The target is a collagenase-like protease from a Bacteroidales bacterium, possibly a single domain of it.

Target sequence: MFNRGFWDGYYLGRRLGEWSQRHSSSATKRKEFIGIATNYFSNLEVGEFVVQTGEINIGDEIIIMGPTTGVLETCITEIHNNHGKAEKAVKGEVFAVRVPDKIRRNDKLYKLVLNT

Starting nanobody, numbered sequentially along the chain: QVQLQESGGGLVQPGGSLRLSCAASGFTVSTYIMGWFRQAPGKEREFVAASHAFFGSTNYADSVKGRFTISTDNAKNTVYLQMNSLNSGDTAVYYCAATSRLVELDDLGEYADYWGQGTQVTVSS

None of these binders has been made or tested, so every structure and outcome is a computed prediction.

The first variant combines S100L and Y111N in the binder's CDR3, where neither original residue makes steady contact with the target. It is predicted to improve binding and becomes the reference. L100 grazes target H80, N82, H83 and G84, while N111 makes no lasting contact. Leucine's longer reach may help, but this pairing cannot assign credit.

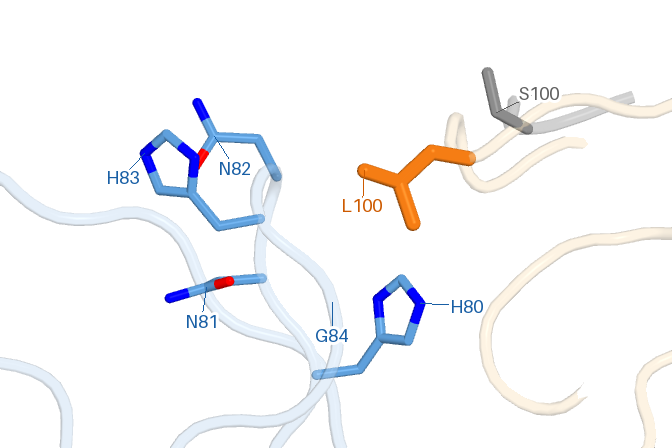
S100L beside target H80 to G84, with the old side chain gray, the new one orange and target residues blue. Each close-up shows one of several predicted models, with close polar atoms joined by dashes; the text follows the consensus of the predictions, so the two can differ.

F55L changes a CDR2 phenylalanine that lies against target V46, H80, A96 and V97 and hydrogen-bonds to R98 through its backbone. The modelled interaction gets much weaker. L55 keeps V46, H80 and the backbone bond but loses A96 and V97, and a new bond from binder S57 to target R98 does not compensate. Leucine is probably too small to cover this largely nonpolar patch.

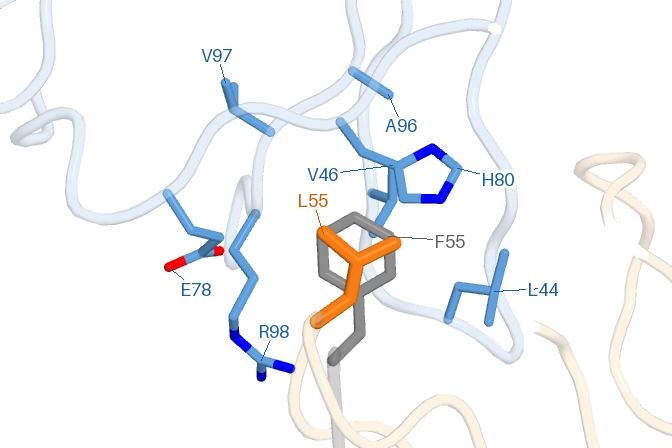
F55L with target V46, H80, A96, V97 and R98.

F55R comes paired with S57K, which replaces a CDR2 serine that touches target L44 and hydrogen-bonds to its backbone. This variant scores far below the reference, and the model cannot place it reliably. Long, positive side chains may suit neither the nonpolar patch nor neighboring target R98, though their effects cannot be separated.

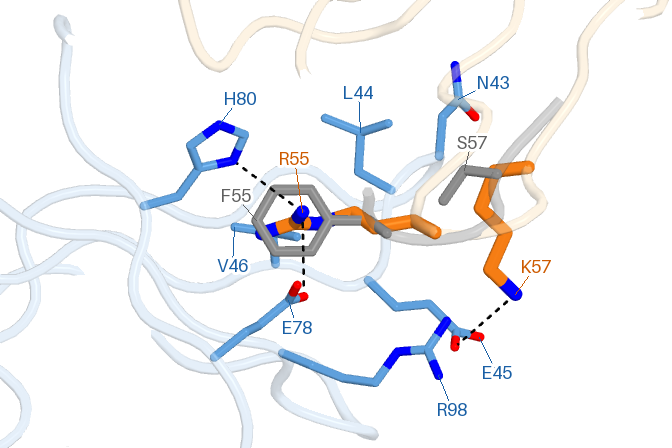
F55R and S57K near target L44, V46, H80 and R98.

In CDR3, L102K replaces a leucine resting against target F41 and H80. The substitution is predicted to impair binding severely. No dependable binding mode emerges, plausibly because a charge is costly to bury where leucine met these rings.

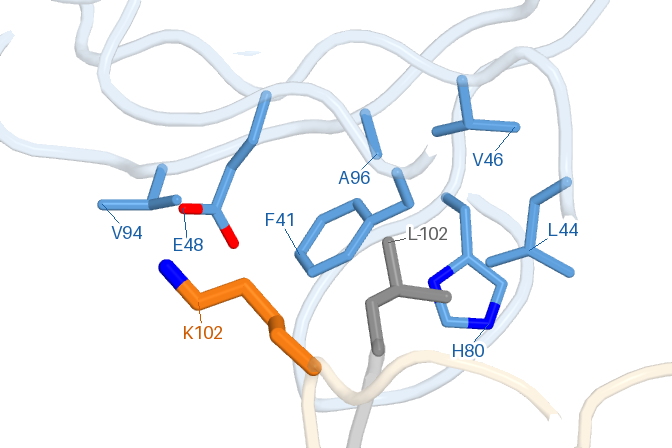
L102K overlaid on the reference pose, near target F41, L44 and H80.

D106T alters a CDR3 aspartate that only brushes target N43 in the reference. Predicted binding is essentially unchanged, and the reference stays. T106 hydrogen-bonds to N43 through both backbone and side chain, without evident benefit. The negative charge appears dispensable here.

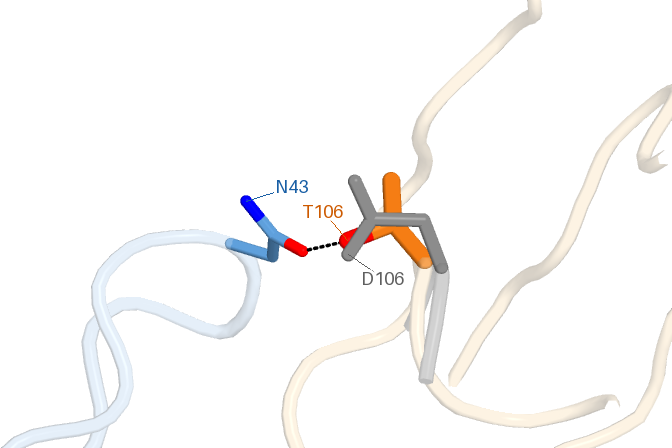
D106T beside target N43.

F54S and S57F are tried together in CDR2, where F54 contacts target E78, I79, H80 and K85, and S57 bonds to the backbone of target L44. The pair scores far below the reference. Its placement is uncertain. Losing nonpolar surface at 54 could be responsible, as could exchanging a small hydrogen-bonding residue for a ring at 57.

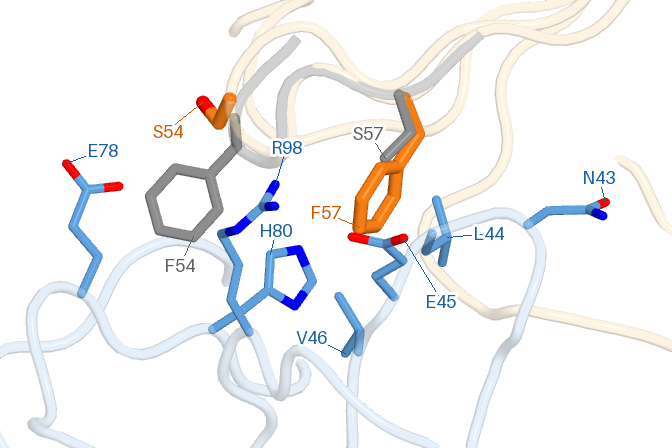
F54S and S57F overlaid on the reference pose, near target L44, E78 and H80.

F54L changes the same phenylalanine alone, at its site along target E78, I79, H80 and K85. The modelled interaction gets stronger, and this variant becomes the reference. L54 gives up I79, keeps the rest and adds a backbone hydrogen bond to target R98, while binder N59 gains a bond to target N43. A smaller nonpolar side chain may let the loop settle more comfortably.

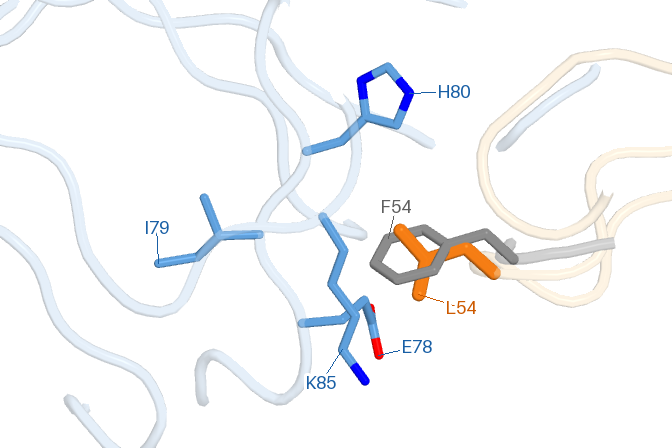
F54L with target E78, I79, H80 and K85.

D106Y replaces the aspartate whose backbone now hydrogen-bonds to target N43. A large drop in binding is predicted. Y106 lies against N43 without that bond, and the bonds from binder N59 to target N43 and from binder E104 to target S42 also disappear. Since threonine is tolerated, the ring's bulk probably disturbs this polar network.

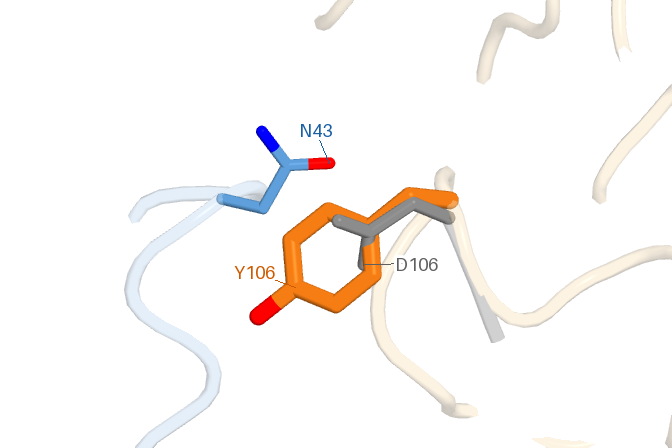
D106Y beside target N43.

L100S restores the original serine in place of a leucine now touching target H83, while keeping N111. The variant scores below the reference. S100 only skims target H80, and the bond from binder N59 to target N43 is lost. This isolates a contribution from leucine, probably its reach to H83. The effect of Y111N alone remains unknown.

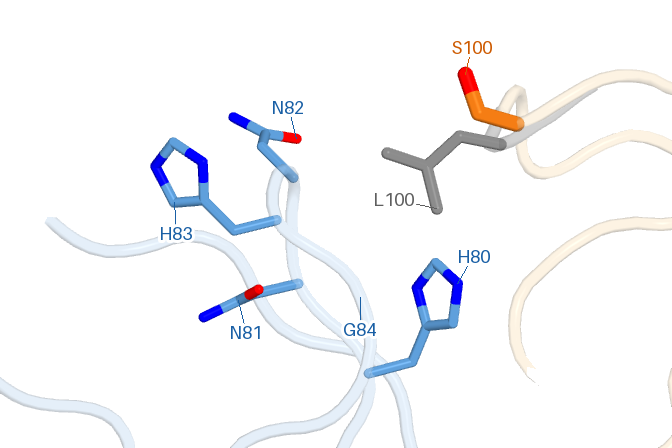
L100S beside target H80 to G84.

L102G removes the side chain that meets target F41 and H80. The modelled interaction gets far weaker, and the binder has no well-defined position. Glycine likely leaves a gap and loosens the loop. Together with the lysine result, this suggests a need for nonpolar bulk.

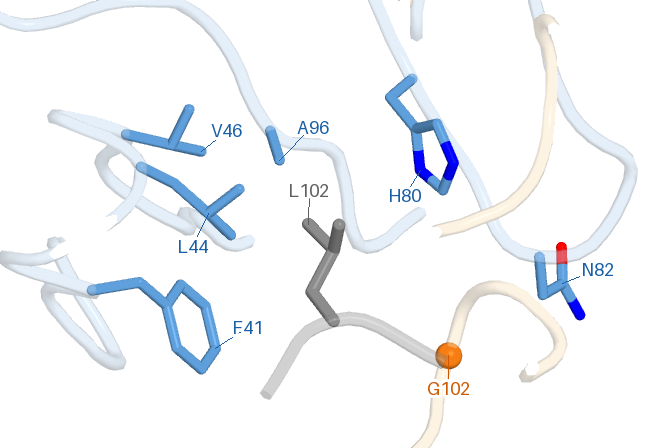
L102G overlaid on the reference pose, near target F41, L44 and H80.

E104L changes a CDR3 glutamate that contacts target F41 and N43 and hydrogen-bonds to the S42 side chain and the backbone of S42 and N43. It is predicted to impair binding greatly. The complex cannot be modelled with confidence. Leucine's side chain cannot accept hydrogen bonds, so an anchor on this target loop is probably lost.

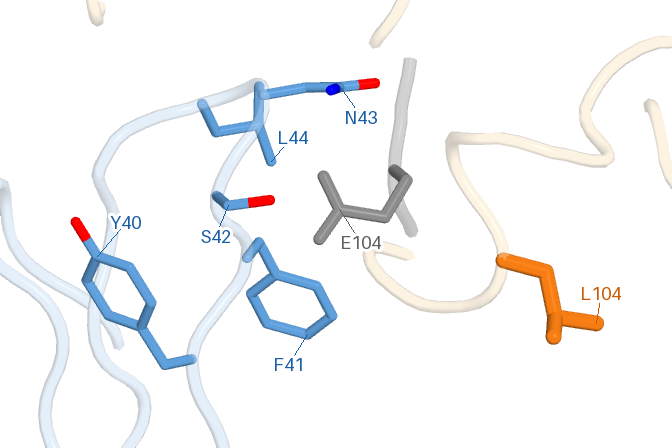
E104L overlaid on the reference pose, beside target Y40 to L44.

H52M replaces a CDR2 histidine that leans on target L44. This variant scores above the reference and takes its place. M52 retains L44 and also reaches target H80, so flexible, nonpolar methionine may fill the space between them better. The bond from binder N59 to target N43 disappears, suggesting that it is not essential.

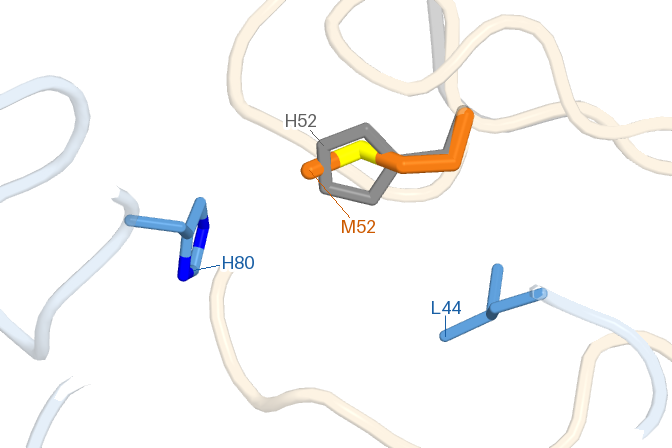
H52M with target L44 and H80.

E104Y puts an aromatic residue in place of the glutamate bonded to target S42 and N43. The modelled interaction becomes much weaker, with no trustworthy arrangement of the complex. Tyrosine can hydrogen-bond, but its hydroxyl on a bulky ring probably cannot stand in for a carboxylate.

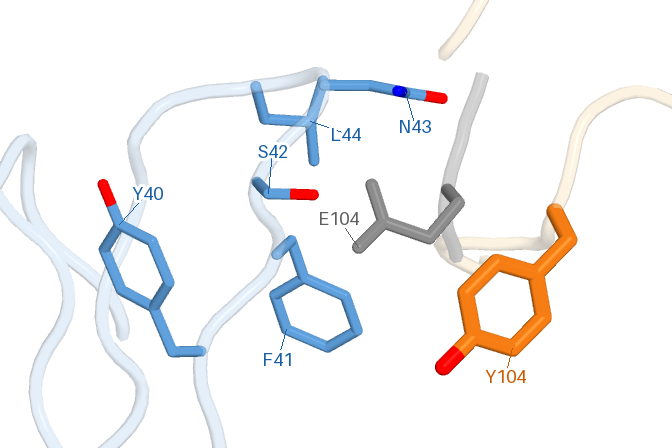
E104Y overlaid on the reference pose, beside target Y40 to L44.

F55D replaces the ring that now contacts target V46, E78, H80, V97 and R98, with its backbone still bonded to R98. The variant scores far below the reference. The model finds no convincing placement. Aspartate likely sacrifices nonpolar coverage and brings negative charge close to target E78, consistent with the preference for phenylalanine over leucine.

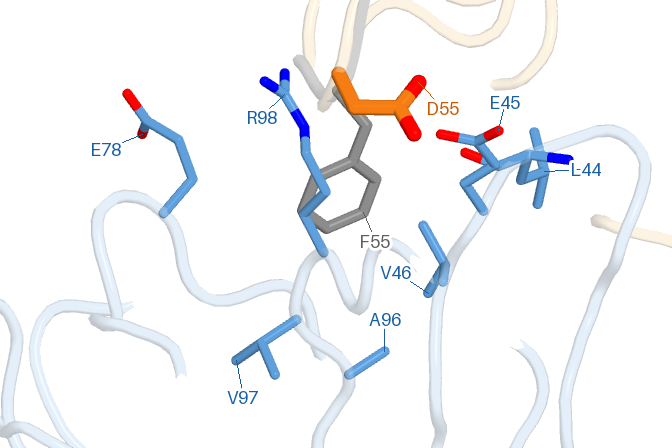
F55D overlaid on the reference pose, near target V46, E78, V97 and R98.

E104D shortens the glutamate that contacts target F41 and bonds to S42 and N43, while preserving its charge. It is predicted to impair binding, though less than leucine or tyrosine. D104 keeps F41 and the bonds to the target backbone, but loses the S42 side-chain bond and its snug contact with N43. The carboxylate seems to hold the pose, with glutamate's extra length completing the fit.

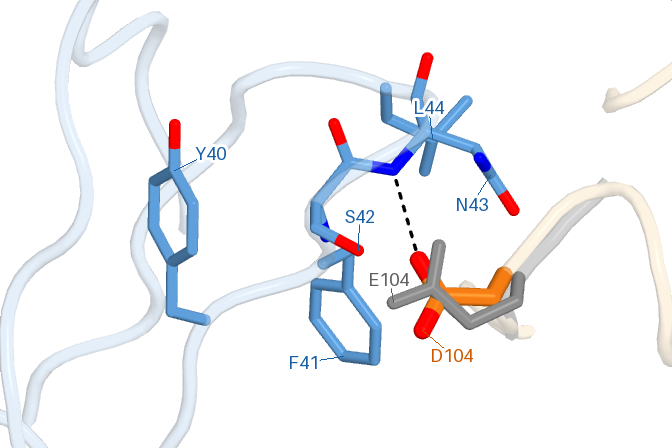
E104D beside target Y40 to L44.

The best design overall carries H52M, F54L, S100L and Y111N. It scores far above the starting nanobody, and its interface is modelled with confidence.

Final sequence: QVQLQESGGGLVQPGGSLRLSCAASGFTVSTYIMGWFRQAPGKEREFVAASMALFGSTNYADSVKGRFTISTDNAKNTVYLQMNSLNSGDTAVYYCAATLRLVELDDLGENADYWGQGTQVTVSS

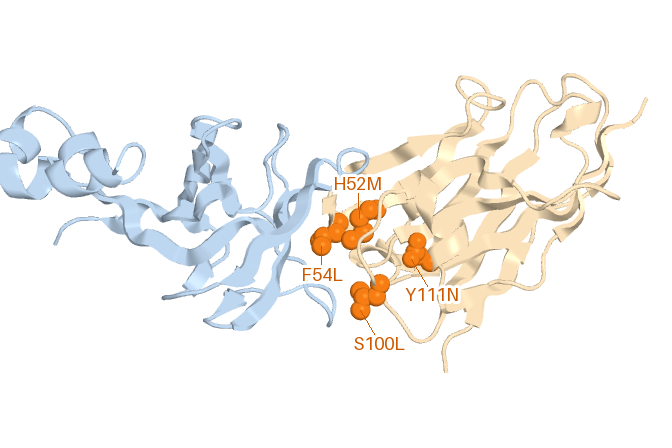
The final complex, with the target pale blue, the binder pale orange and the substituted side chains as orange spheres.

The predictions favor a binder that covers the target's F41, L44, V46 and H80 with nonpolar side chains while hydrogen-bonding to its S42–N43 loop. In CDR2, that means phenylalanine at 55 over target V46 and V97, leucine at 54 along E78, H80 and K85, and methionine at 52 between L44 and H80. In CDR3, it means leucine at 102 against target F41, leucine at 100 beside N82 and H83, and glutamate at 104 for its carboxylate and reach. Position 106 accepts a small polar residue, aspartate or threonine.

Binder S57 bonds to target L44, but it is never changed alone, so its importance is uncertain. The same caution applies to binder T31 and L105, which are never varied and whose backbones bond to target H80 and N43, respectively. The predictions argue against smaller or charged residues at 55, lysine or glycine at 102, shortening or removing the acid at 104, serine at 100 and a bulky ring at 106.